A nanobody against a bacterial Aha1 family protein

The target is a bacterial protein of the Activator of Hsp90 ATPase 1 family, possibly a single domain of it. The site is a patch of strands and adjoining loops, with hydrophobic residues at its heart and acidic ones nearby. All structures and outcomes here come from computation, not experiment.

Target sequence: MNLDQFKPKTVYVTYIAATPEKVWHALTTGDVTKQFFFGRRVEIELQPGGTFRFWQPDGTLDVEGKVIVCDSPRKLAVTWRVMCHEEMRKLPECLVTYQIDDLGKVVRLTMTEAHQIELPEKMLEGGRRGWPVILNNLKTLLETGSPLPPFDFMSEAKPALDEMKEAARKLTSDV

Starting nanobody: QVQLQESGGGLVQAGGSLRLSCAASGNTSSTDAMGWYRQAPGKEREFVAAIIAETFAIYADSVKGRFTISRDNAKNTVYLQMNSLKPEDTAVYYCASIRNKYWGQGTQVTVSS

The two are predicted to dock like this:
Amino acid sequence: MNLDQFKPKTVYVTYIAATPEKVWHALTTGDVTKQFFFGRRVEIELQPGGTFRFWQPDGTLDVEGKVIVCDSPRKLAVTWRVMCHEEMRKLPECLVTYQIDDLGKVVRLTMTEAHQIELPEKMLEGGRRGWPVILNNLKTLLETGSPLPPFDFMSEAKPALDEMKEAARKLTSDV
Amino acid sequence: QVQLQESGGGLVQAGGSLRLSCAASGNTSSTDAMGWYRQAPGKEREFVAAIIAETFAIYADSVKGRFTISRDNAKNTVYLQMNSLKPEDTAVYYCASIRNKYWGQGTQVTVSS
């Protein structure tokens, strides 16, 4: 039985006119992630077992995890625990995987967020709002030199983020 | 610390199968993420497969569909079932305890055409 068949996961695919090495560099360099990842800076030790963190613009910890796969420039997999919300911190780590396929003049970037437990649909909706913005910012940055123009993401995302936090609270309060 | 002992390597014809084992002993408190890597002569070590707890299995594209990683927690042992072996699978295979960055000594797999 394939272990991944029964775990909830979200998969995003985007095509970027860039080299695999440029996509890898963008995903792994804090000065670049701050431009496309909601101002967050990645800090990553690029080897299996290495530390992985995202820092918020105010210097507080957003995400913490470990590098599981580091196959530059083709595949990066990290465990991922949201640290900035008490309810989310209590959940099991998820696994975020970036697969970078070289199609010549275009890269196909596949991002997968996989969870260890069944999650209420409302908990998944926050990622469904945020990840597309991140990935489109990355694509636009690499293709044009700048991310998407500013827009009011919080008005677009807040209802789903609030529902995600409430669902996490209910899930962890029964333990 | 943790000690890792690989076994099950050997010589096999193309199209054949082998099952590698990696027994963990000593301090096994951080061994929930285990993996297999391989290194052919003159090449860099490359990722083959990883397993986290009994929840996630991750494979390199070159082995997906042919190799299966599994574990037996009662024995603190991780397995790599390798089917449909090809000459390009020839390498030394290393077991890893990923979170604590520990590697076994390796076991040779040779696939003849």

Numbering runs sequentially along each chain, not by an antibody scheme, and every change is in the binder. At the start, the binder's Tyr37, Phe47, Ile52, Phe56, Ile58 and Ile98 cover a target surface that includes Pro48, Ile68, Val69 and Leu95. Its Arg99 and Lys101 form salt bridges with target Glu93 and Glu45, respectively. This design is the current lead as the trials begin.

Q: In trial 1, what does I52P+Y59T+I98V do?

A: It underperforms badly in silico, and no reliable complex emerges. Binder Ile52 (CDR2) and Ile98 (CDR3) had both touched target Ile68, while Tyr59 only grazed the target's Lys75. Trimming that hydrophobic cover, or distorting CDR2 with proline, could be responsible.

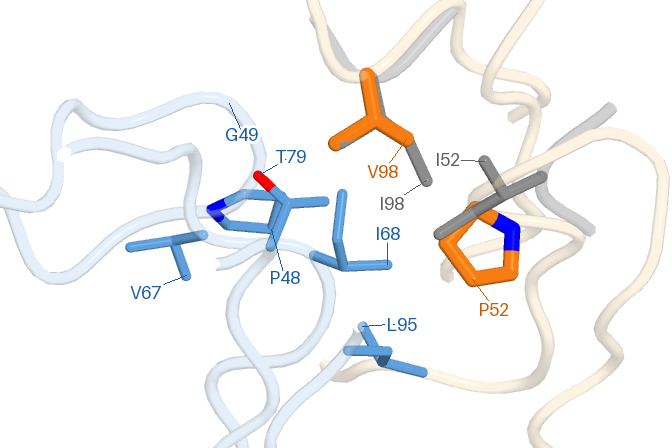
I98V and I52P near target Pro48, Ile68 and Leu95, with old side chains gray, new ones orange and target residues blue. In every panel, a dashed line is a polar contact in that particular model; the discussion ignores those that don't recur across predictions.

Q: How does A33I+I58L+K101R fare in trial 2?

A: It is predicted to bind more tightly and becomes the current lead. Binder Ile33 (CDR1) reaches target Ile68, which alanine only skimmed, and Leu58 trades target Val69 for Ile68 while keeping Leu95. Binder Arg101 retains the Glu45 salt bridge and adds hydrogen bonds to target Thr51 and the Gly49 backbone, despite sitting near the target's positive Lys66. Fuller packing and arginine's extra hydrogen-bond donors may both help.

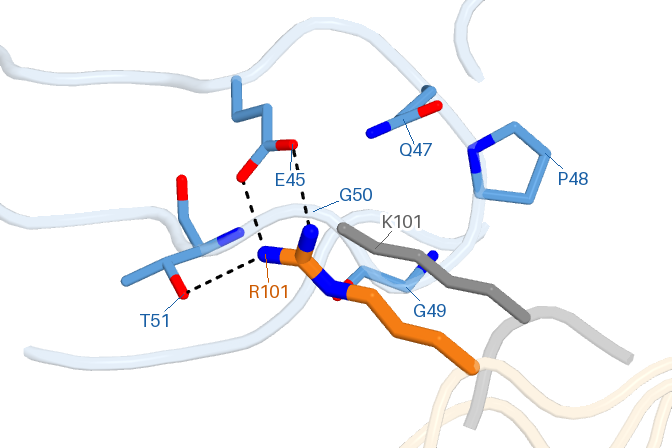
K101R beside target Glu45, Gly49 and Thr51.

Q: What follows from L58W+R101S in trial 3?

A: The predicted effect is strongly negative. Binder Ser101 bonds to the target's Gly49 backbone but, short and uncharged, gives up Glu45 and Thr51. The bulky Trp58 keeps target Leu95 and loses Ile68. Either change could matter.

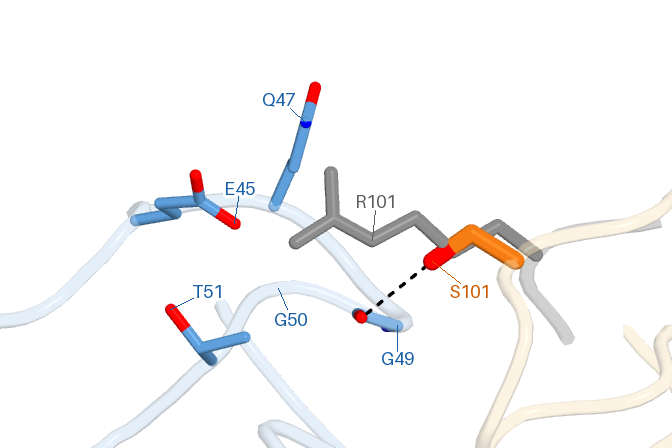
R101S with target Glu45, Gly49 and Thr51.

Q: Trial 4 makes T31N+Y59K. With what result?

A: This pair outperforms the current lead in silico and replaces it. Binder position 31 has no lasting contact before or after. The pose shifts, and binder Lys59 pairs backbone to backbone with target Asn2, where tyrosine had only brushed Lys75. CDR2 now lies along the target's N-terminus, with Phe56 leaving target Leu95 and Ala114 for Gln5 and Phe6.

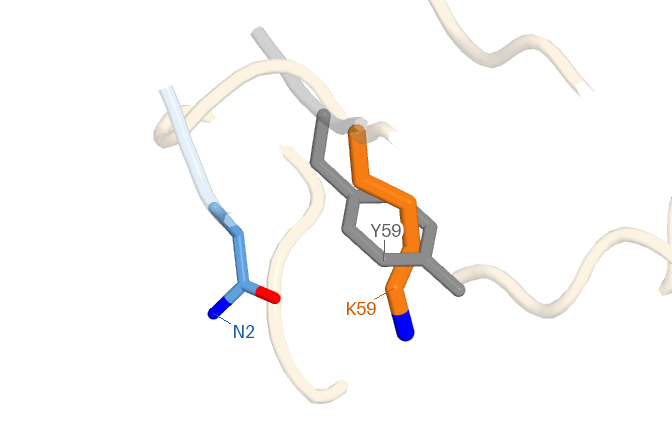
Y59K next to target Asn2.

Q: What happens with R99T in trial 5?

A: Predicted binding is weaker. Binder Arg99 loses its salt bridge to target Glu93, and threonine merely grazes the target's Lys66. Binder Ile33 also slips off target Ile68. This lone change suggests that a long, positive side chain suits the position.

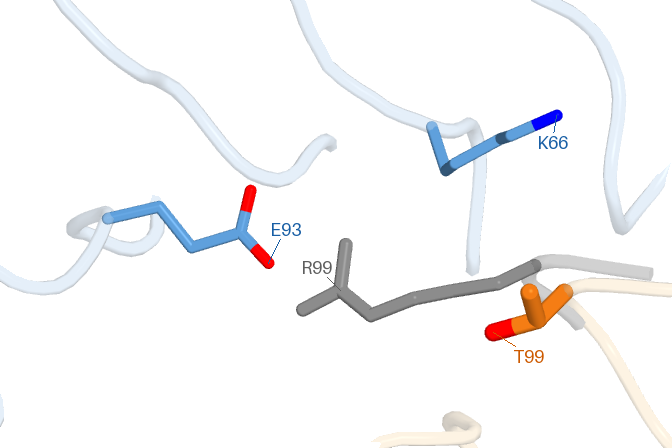
R99T with target Lys66 and Glu93.

Q: How does I33M+F56Y+L58I compare in trial 6?

A: It is predicted to bind much more weakly. Binder Met33 keeps target Ile68 and adds Thr79, but the pose moves. Binder Tyr56 exchanges target Gln5, Phe6 and Gln116 for Leu95 and Ala114, and Ile58 lets go of target Met1 and Leu3. The backbone bonds to the N-terminus disappear too, a likely cost that cannot be pinned on one change.

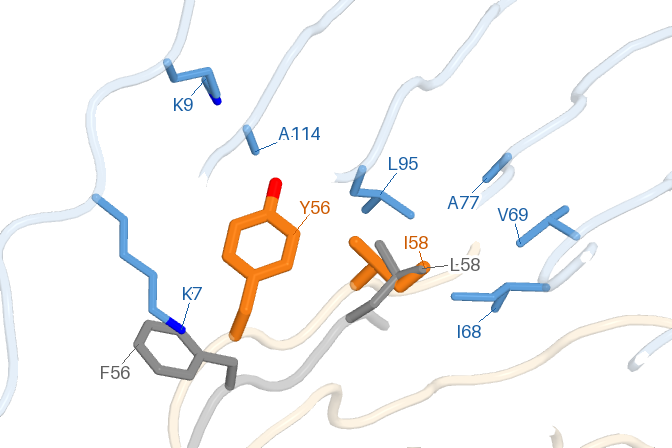
L58I and F56Y near target Val69, Leu95 and Ala114.

Q: What comes of A57G+I98N+R99P in trial 7?

A: The predicted effect is sharply negative, with no trustworthy pose. In the current lead, binder Ala57 bonds through its backbone to target Gln5, Ile98 rests against Pro48, and Arg99 pairs with Glu93. Glycine may loosen CDR2, asparagine is polar, and proline removes the charge while constraining CDR3.

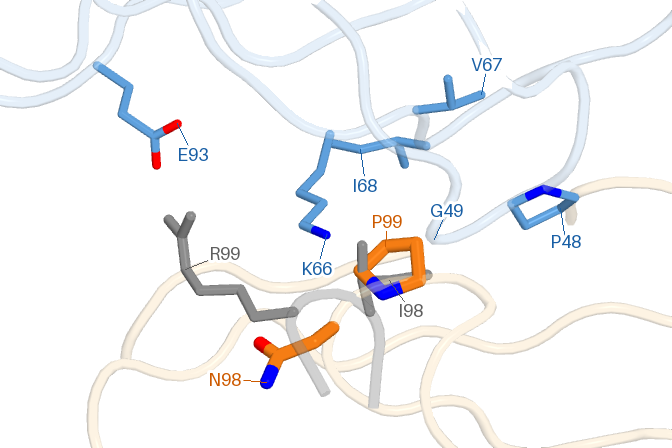
R99P and I98N laid onto the earlier design's pose, near target Pro48, Ile68 and Glu93.

Q: And T55I+A57D+L58K in trial 8?

A: It underperforms by a wide margin in silico and cannot be placed with confidence. Binder Thr55 and Ala57 had made backbone bonds to target Gln5, and Leu58 had nestled among target Met1, Leu3 and Leu95. Putting charges into and beside that greasy spot is plausibly costly.

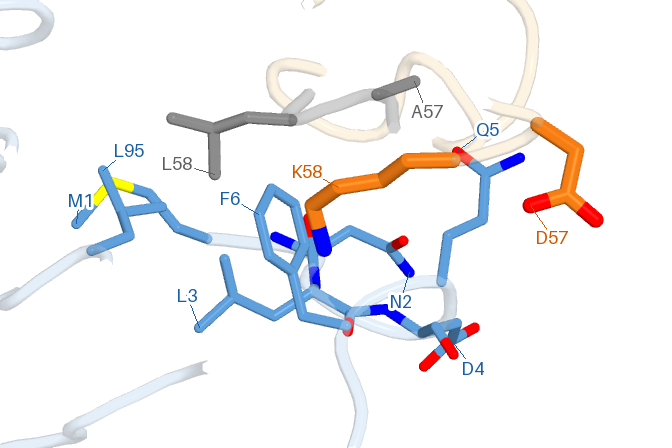
L58K and A57D laid onto the earlier design's pose, near target Met1, Leu3, Gln5 and Leu95.

Q: Where does F56Y+K59L+R101T land in trial 9?

A: It is predicted to bind more weakly. The pose shifts, binder Tyr56 again leaves target Gln5 and Phe6 for Leu95, and Leu59 has no bond to target Asn2. Binder Thr101 bonds to the target's Gly49 backbone but forfeits the Glu45 salt bridge. Losses at both ends of the site probably add up.

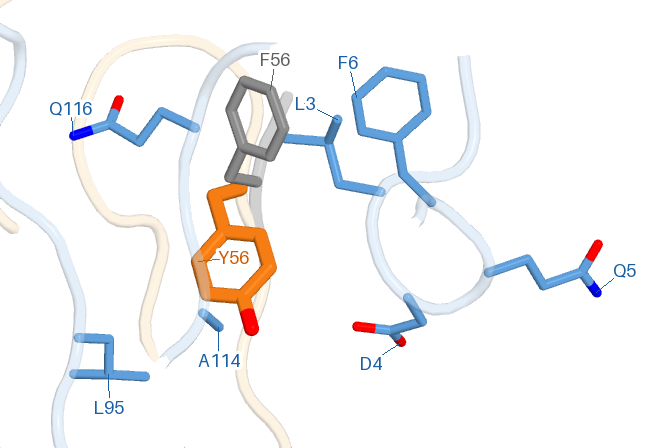
F56Y among target Gln5, Phe6, Leu95 and Gln116.

Q: What does I52F+A57G+R99G bring in trial 10?

A: The predicted effect is large and negative. Binder Phe52 meets target Thr79 and Gln116 instead of Phe6 and Ile68, perhaps because the ring does not fit where isoleucine sat. The glycines lose the backbone bond to target Gln5 and the salt bridge to Glu93.

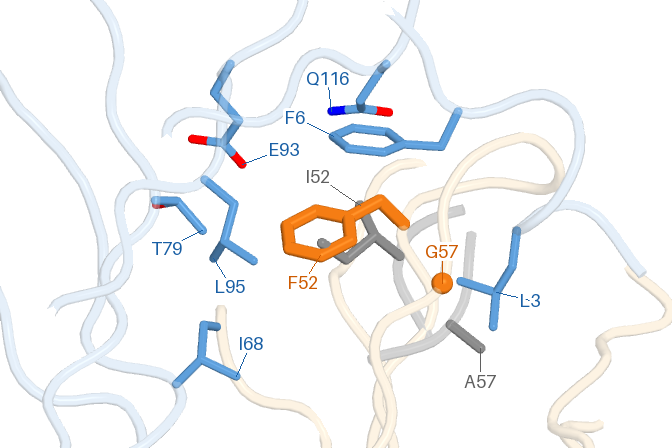
I52F and A57G near target Phe6, Ile68, Thr79 and Gln116.

Q: In trial 11, what does F56L do?

A: Its predicted effect is positive, making this the current lead. Binder Leu56 touches target Gln5, Phe6 and Gln116 just as phenylalanine did, so its own contacts do not explain the gain. Binder Ile52 now also reaches target Leu95, hinting that the smaller side chain lets CDR2 settle closer.

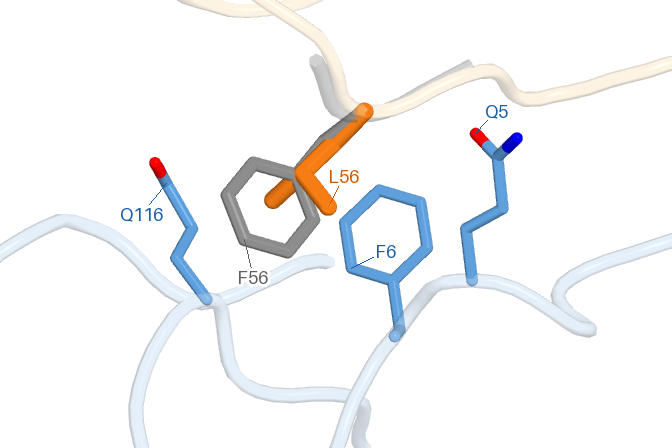
F56L against target Gln5, Phe6 and Gln116.

Q: How does K59Y fare in trial 12?

A: It underperforms in silico. With tyrosine restored, the pose shifts and the backbone bond to target Asn2 is lost. Binder Ile52 leaves target Phe6, and Phe47 loses a backbone bond to target Asp71. This isolates a preference for lysine over tyrosine, though a backbone contact does not reveal why the side chain matters.

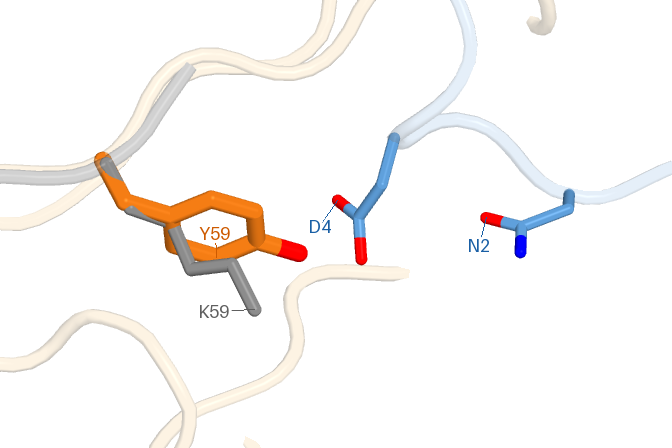
K59Y beside target Asn2 and Asp4.

Q: What is the effect of A50L+R99Y+R101E in trial 13?

A: Predicted binding is far weaker, and no dependable pose is found. Both binder arginines that paired with target glutamates are gone, and Glu101 would be expected to repel target Glu45. Binder Leu50 also adds bulk where alanine just reached target Ile68.

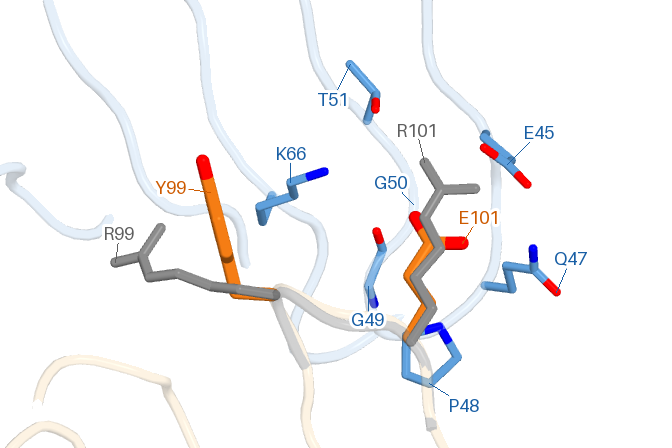
R101E and R99Y laid onto the earlier design's pose, near target Glu45, Gly49 and Lys66.

Q: What about T55H+A57D in trial 14?

A: The pair heavily underperforms in silico. Binder His55 gains a backbone bond to target Lys7, where threonine had brushed Gln5. However, Asp57 lacks alanine's backbone bond to that glutamine, and binder Ile52 parts from target Phe6. The new bond seems a poor trade for the hold on the N-terminus.

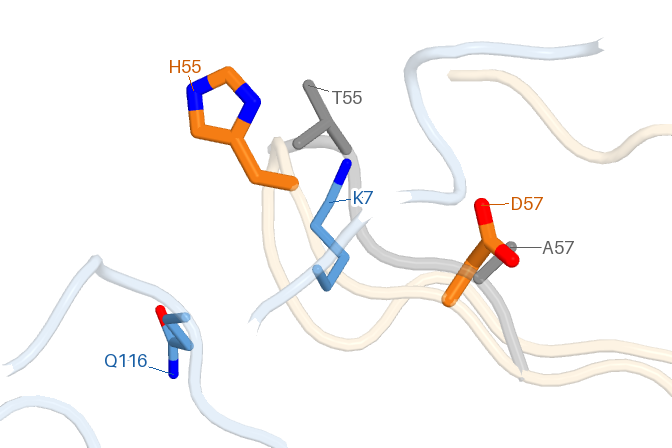
T55H and A57D near target Lys7 and Gln116, with the old binder laid onto the new pose.

Q: How does I33V+K59R turn out in trial 15?

A: The predicted effect is strongly negative. Binder Val33 still touches target Ile68, but Arg59 loses the Asn2 bond and only skims the target's Lys75. The pose shifts and binder Ile52 leaves target Phe6. Positive charge at 59 appears insufficient, although the smaller valine may share the blame.

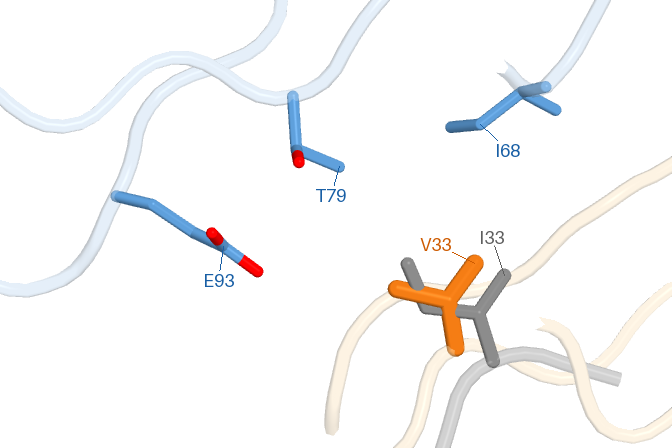
I33V with target Ile68, Thr79 and Glu93.

The best design overall is the one from trial 11, carrying T31N+A33I+F56L+I58L+Y59K+K101R. It is predicted to bind much more tightly than the start, with a confidently modelled interface.

Final nanobody: QVQLQESGGGLVQAGGSLRLSCAASGNTSSNDIMGWYRQAPGKEREFVAAIIAETLALKADSVKGRFTISRDNAKNTVYLQMNSLKPEDTAVYYCASIRNRYWGQGTQVTVSS

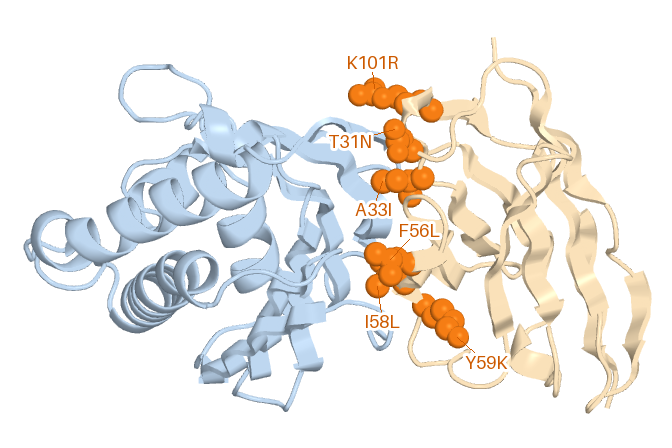
The final complex, with the target pale blue, the binder pale orange and side chains that differ from the start as orange spheres.

The predictions favor a hydrophobic center: binder Ile33, Phe47 and Ile52 around target Ile68, with Tyr37, Ile98 and Trp103 against target Pro48. They also favor CDR2 lying along the target's N-terminus, with binder Leu56 against Gln5 and Phe6, Leu58 against Met1, Leu3 and Leu95, and the backbones of Ala57 and Lys59 bonded to Gln5 and Asn2. At the edges, long positive side chains at binder positions 99 and 101 suit target Glu93 and Glu45.

Single changes argue for arginine over threonine at binder position 99, leucine over phenylalanine at 56, and lysine over tyrosine at 59. With less certainty, since they were tried only in combination, the predictions advise against proline or phenylalanine at 52, tyrosine at 56, glycine or aspartate at 57, a bulky or charged residue at 58, and losing the positive charge at 101.